Engineer: What surface does the binder cover on this target, a bacterial DUF960 domain-containing protein?

The target sequence is MFDDQKFLTRGVENEIPSWLINLMWHIVLTMEVEGKDCLQVFTLTKTPTGQHIIHEQEQPPYRYELDVPCDDAIDAKVFVIDDLTHSTMLLAEEY

The starting nanobody is QVQLQESGGGLVQPGGSLRLSCAASGSLSDLWVMGWYRQAPGKQREQVATIISYGSTSYADSVKGRFTISRDNAKNTVYLQMNSLKPEDTAVYYCNAFDPYDTDDGGTSWGQGTQVTVSS

Here is the predicted structure of the unmutated complex.
């Protein structure tokens, strides 16, 4: 799961910095969990020092948080969805 | 683009400790993810621990409380302190580096591995 072709929407391409896109893909690919949900949720929040990232899935429950110092932090909610043939990264508002 | 050299593996009794080192040479951006993966004979490679250049860490459930990943940015080196070792920790341990700003080789580099064997 999440090991096939990767797509991102124009919304993600336009709004999310490339380093953060790459990091979110890496997080999904390397997450240590009993099984990956087809829906991965990222909550991205600006902080005074950079980017706060919350990564979650529902089944089985999983939550991971990290902070990355940067000067291009953003507020957004991002989904990564696997449909068995490919994975798509999209803004939650595009779902 | 970055070369990784693991060291510190060896033979240890159950309950013992080892410290693995992974030295990076070449270019890394200020933001990187490095980690340790392991592969036992006949098994797939699995994540053990990761660390982001700014200090955030993540661990596999099977090693939480026993293993600690740390970094020395001045030496471009990450460490894996392995305590309370069990026979199921026996594997080749690989260092991995990921640079989110570099996609030339998928942003990922692997070391050659260091053997850890836990047996009495």

Analyst: A helix face running from target Trp19 to Thr30, a strand from Tyr62 to Val68, and nearby loops. It mixes aromatic and aliphatic side chains with polar ones. Numbering is sequential along each chain, rather than by antibody convention. All structures and binding effects here are computed and would need experiments to confirm them.

Engineer: What does Y101L do in the nanobody's CDR3?

Analyst: It is predicted to weaken binding. Leucine gives up the aromatic ring and hydroxyl, but neither design has a reliable docked position, so contacts cannot explain the loss.

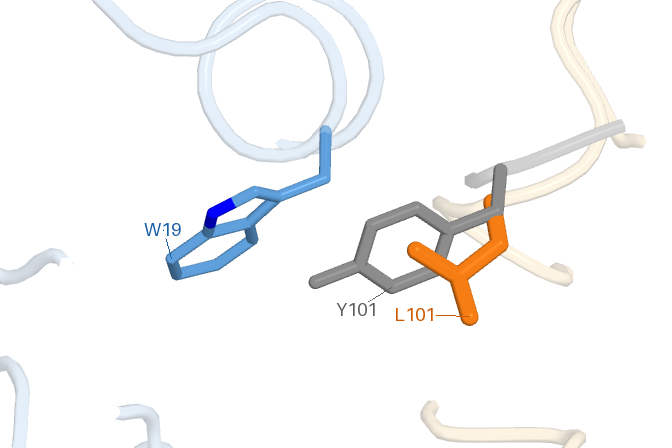
Y101L near target Trp19, with the old side chain gray, the new one orange and target residues blue. Dashes in these pictures mark polar contacts in a single prediction; some don't hold up in repeat predictions, and the text doesn't count them.

Engineer: How about W32I, Y54G and N96Q, one in each CDR?

Analyst: That mutant is a poorer predicted binder. It sheds two aromatic rings and lengthens an amide. Its placement stays uncertain, and no single mutation can be blamed.

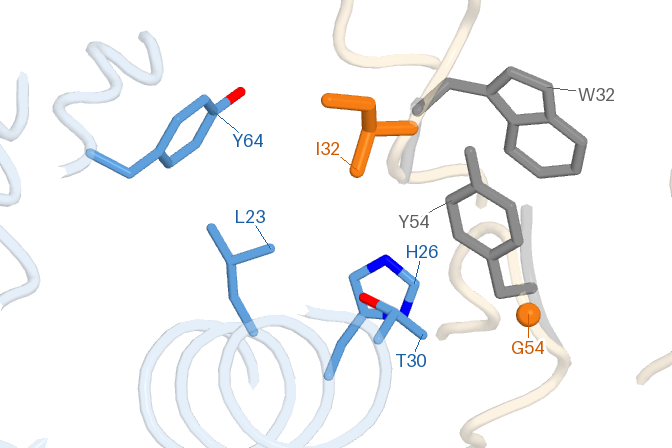
Y54G and W32I with target Leu23, His26, Thr30 and Tyr64.

Engineer: And F98A with Y101S?

Analyst: Predicted binding weakens. Two CDR3 rings become small side chains, leaving less surface to bury, though there is no dependable complex to test that explanation.

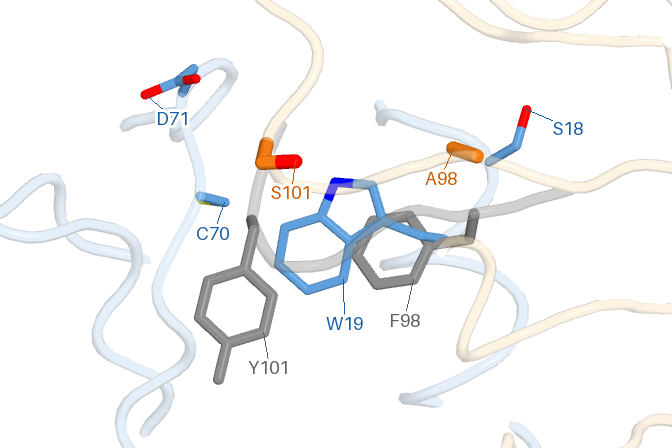
F98A and Y101S with target Ser18, Trp19, Cys70 and Asp71.

Engineer: What about V33N, Y54W and T57K?

Analyst: Together they are predicted to weaken binding. CDR1 gains an amide, and CDR2 a larger ring and a positive charge, without the nanobody settling anywhere.

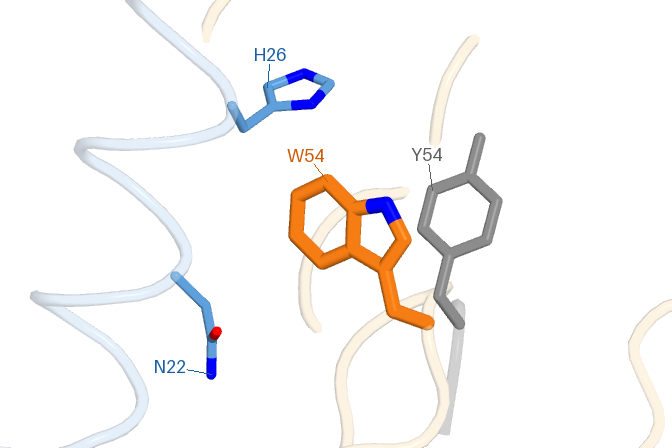
Y54W with target Asn22 and His26.

Engineer: What does L31W do in CDR1?

Analyst: It makes a poorer predicted binder. Tryptophan offers more hydrophobic area, but the docking remains too uncertain to give a reason.

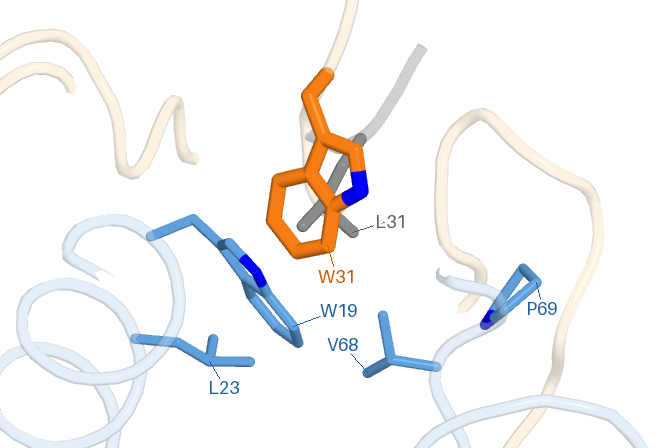
L31W with target Trp19, Leu23, Val68 and Pro69.

Engineer: How do F98R, P100W and Y101L fare?

Analyst: They are predicted to weaken binding. CDR3 takes on a charge and loses proline's backbone constraint, again with no trustworthy contacts to interpret.

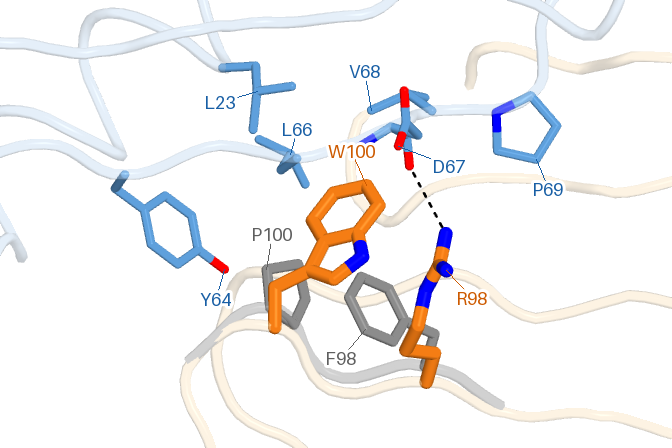
P100W and F98R with target Leu23, Tyr64 and Leu66 through Pro69.

Engineer: And L31S?

Analyst: This is also a poorer predicted binder, with no clear placement. Neither a large aromatic nor a small polar residue improves on binder Leu31, so the starting design remains the baseline.

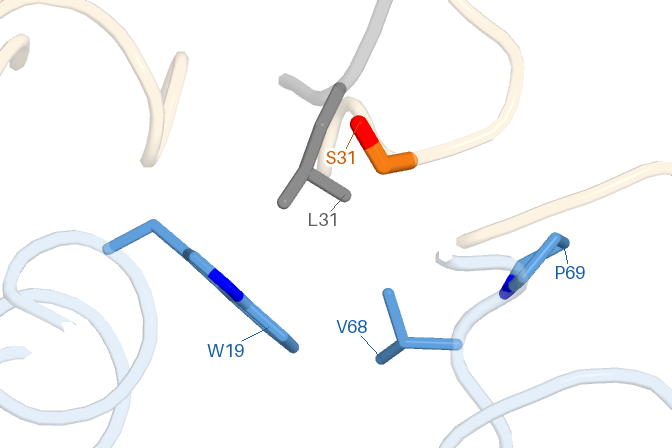
L31S with target Trp19, Val68 and Pro69.

Engineer: What happens with W32I, V33I and S58K?

Analyst: They are predicted to strengthen binding, and a defined complex appears. In CDR1, Ile32 rests against target Val68, while Ile33 grazes target Leu23 and His26. In CDR2, Lys58 hydrogen-bonds to target Tyr62 and lies against Tyr64. Lysine plausibly suits these tyrosines because it carries a donor on a long hydrocarbon stem. The credit cannot be divided, and all three mutations enter the baseline.

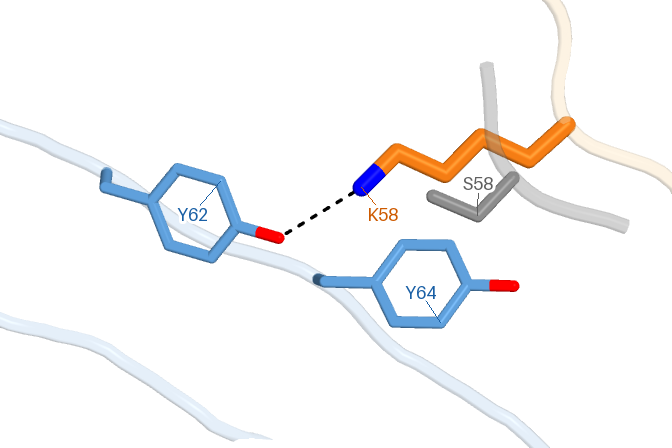
S58K with target Tyr62 and Tyr64.

Engineer: From there, what about I52A and D104E?

Analyst: The pair gives a better predicted binder and is carried forward. Shortening Ile52 in CDR2 removes its contact with target Leu66, and CDR3 position 104 makes no lasting contact with either acid. The nanobody shifts, so its Tyr54 meets target Val68 while its framework Gln47 leaves target Glu32. Alanine may make room for that move, but neither mutation is tested alone.

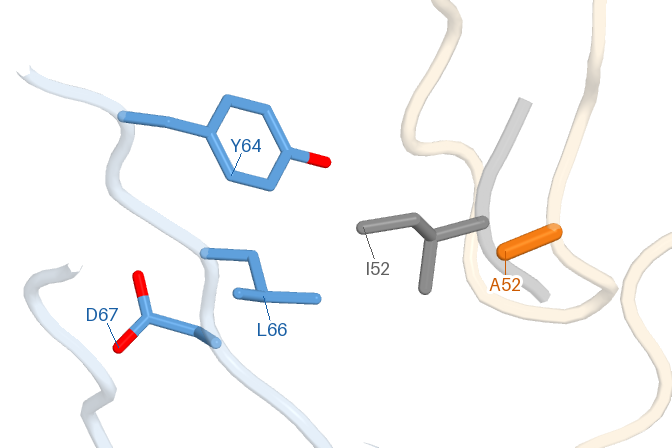
I52A with target Tyr64, Leu66 and Asp67.

Engineer: How do I33H, F98L and P100Y compare?

Analyst: They are predicted to weaken binding greatly, and the defined complex is lost. In the baseline, binder Phe98 lies across target Asn22, Leu23 and His26, with binder Ile33 brushing the latter two. Binder Pro100 sits on target Trp19 and hydrogen-bonds through its backbone to Asn22. All three mutations alter the fit to the helix, so any could be responsible.

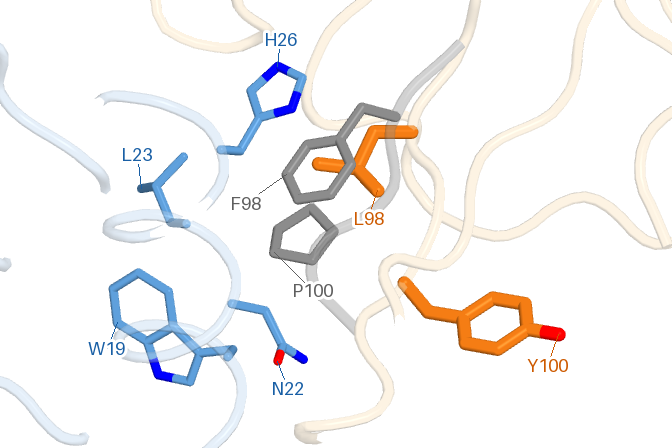
F98L and P100Y with target Trp19, Asn22, Leu23 and His26.

Engineer: And K58R with Y59F?

Analyst: Predicted binding is essentially unchanged, so the baseline stays. Binder Lys58 currently just leans on target Tyr64; arginine keeps that contact and hydrogen-bonds to Tyr62. Next door in CDR2, phenylalanine loses Tyr59's faint touch on target Glu32. The effects may cancel, or both may be small.

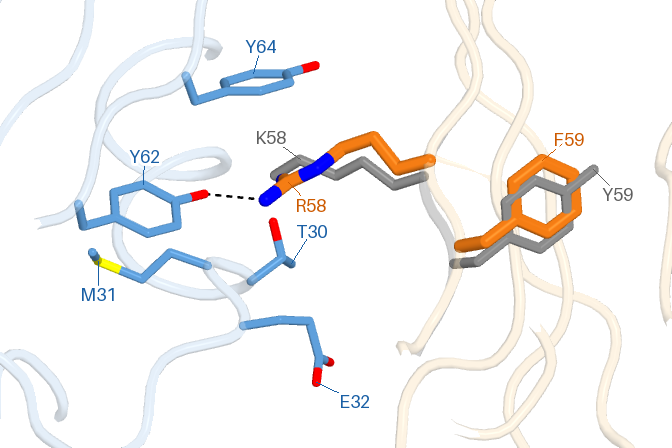
K58R and Y59F with target Thr30, Met31, Glu32, Tyr62 and Tyr64.

Engineer: What does I33Y do alone?

Analyst: It gives a much poorer predicted binder that no longer docks convincingly. Binder Ile33 only skims target Leu23 and His26, but light contact need not mean spare room. A rigid ring probably crowds the helix or disturbs the nanobody's own loops.

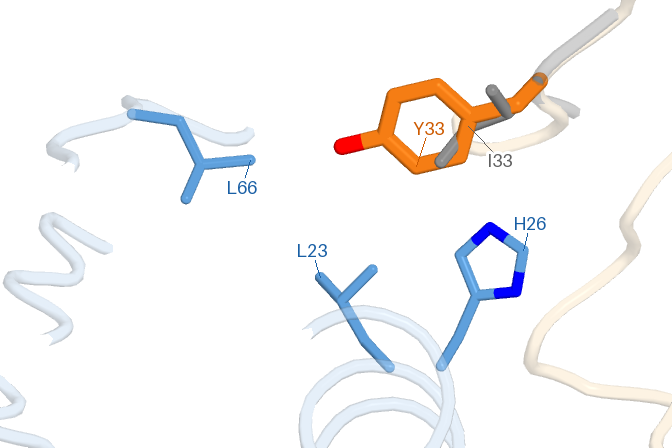
I33Y with target Leu23, His26 and Leu66.

Engineer: What about S53I in CDR2?

Analyst: It is predicted to strengthen binding greatly and joins the baseline. Serine has no stable partner, whereas isoleucine settles against target Pro69, a natural nonpolar match. As the nanobody shifts, its Ile32 gains packing on target Leu23 and Val68, and its Gln47 returns to target Glu32, while its Leu31 leaves target Trp19 and Val68. The gain likely reflects both the new contact and this reseating.

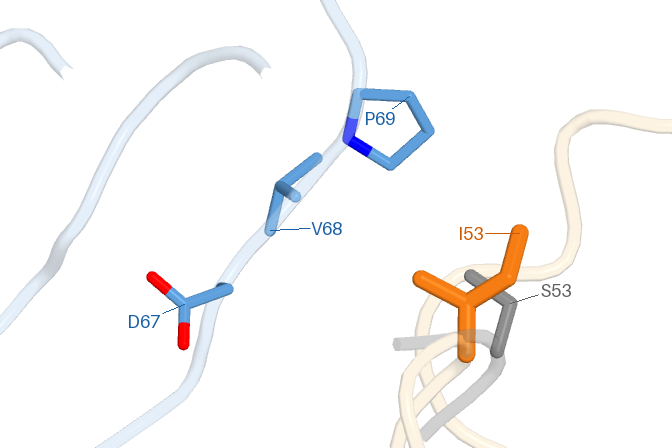
S53I with target Asp67, Val68 and Pro69.

Engineer: How does S56G with K58L fare?

Analyst: That mutant is a far poorer predicted binder. In CDR2, Ser56 hydrogen-bonds to the backbone of target Glu65 and touches Leu66, while Lys58 engages both target tyrosines, with its Tyr62 hydrogen bond present. Neither replacement has a side-chain donor. The nanobody moves: its Gly56 only brushes target Trp19, Pro69 and Cys70, its Leu58 lands on the latter two, and its Phe98 leaves target Asn22. Losing the polar anchors may let it slide off the strand.

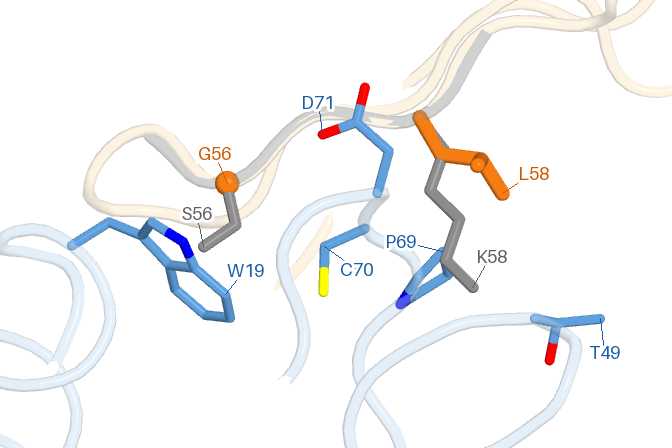
K58L and S56G with target Trp19, Thr49, Pro69, Cys70 and Asp71.

Engineer: And K58S by itself?

Analyst: Predicted binding weakens sharply. Serine keeps neither the hydrogen bond to target Tyr62 nor the packing on Tyr64, probably because it is too short. The nanobody shifts, and its Gln47, Ile53 and Ser56 lose their packing on target Glu32, Pro69 and Leu66, respectively. That suggests the lysine holds much of the interface in register.

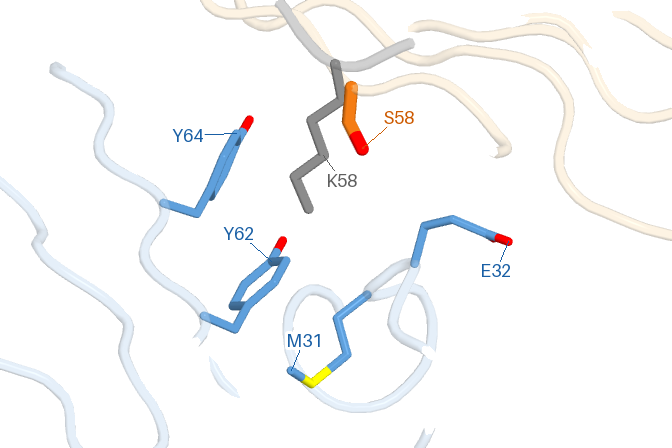
K58S with target Met31, Glu32, Tyr62 and Tyr64.

Engineer: What does P100F do?

Analyst: It is predicted to weaken binding severely, leaving no reliable placement. Binder Pro100 fits against target Trp19, with its backbone bonded to Asn22. Phenylalanine is bulkier and frees the backbone, and either change could spoil that fit. The same reasoning would apply to the earlier mutant containing P100Y.

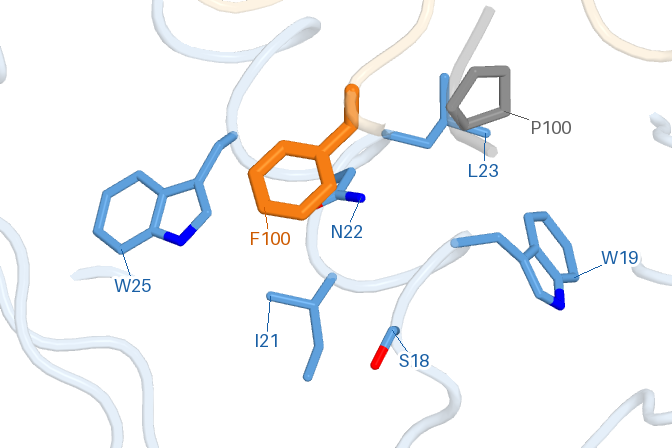
P100F with target Ser18, Trp19, Ile21, Asn22, Leu23 and Trp25.

Engineer: Which design comes out best overall?

Analyst: The one carrying W32I, V33I, I52A, S53I, S58K and D104E. It is a far better predicted binder than the start, with a confidently modelled interface.

Its sequence is QVQLQESGGGLVQPGGSLRLSCAASGSLSDLIIMGWYRQAPGKQREQVATIAIYGSTKYADSVKGRFTISRDNAKNTVYLQMNSLKPEDTAVYYCNAFDPYDTEDGGTSWGQGTQVTVSS

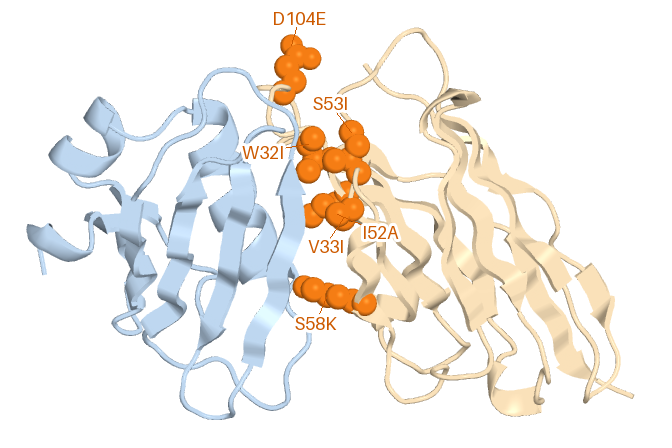
The final complex, with the target pale blue, the binder pale orange and side chains that differ from the start as orange spheres.

Engineer: So what does this target want from a binder?

Analyst: The predictions favor nonpolar packing held in place by a few hydrogen bonds. On the helix, binder Pro100 and Tyr101 cover target Trp19, and binder Phe98 spans target Asn22, Leu23 and His26. Aliphatic binder Ile32 bridges target Leu23 and Val68.

Along the strand and following loop, a small binder Ala52 now meets target Leu66, hydrophobic binder Ile53 covers target Pro69, and aromatic binder Tyr54 lies over target Asp67 through Pro69. Binder Ser56 and Gln47 donate hydrogen bonds to the backbones of target Glu65 and Thr30, respectively. Binder position 58 favors a long donor for target Tyr62 and Tyr64: lysine, or possibly arginine.

The predictions argue against rings at binder position 33, aromatics in place of Pro100, and short or purely nonpolar side chains at 58. The clearest single-mutation evidence supports isoleucine at 33 and 53, lysine at 58 and proline at 100. The other preferences rest mainly on grouped mutations or modelled contacts.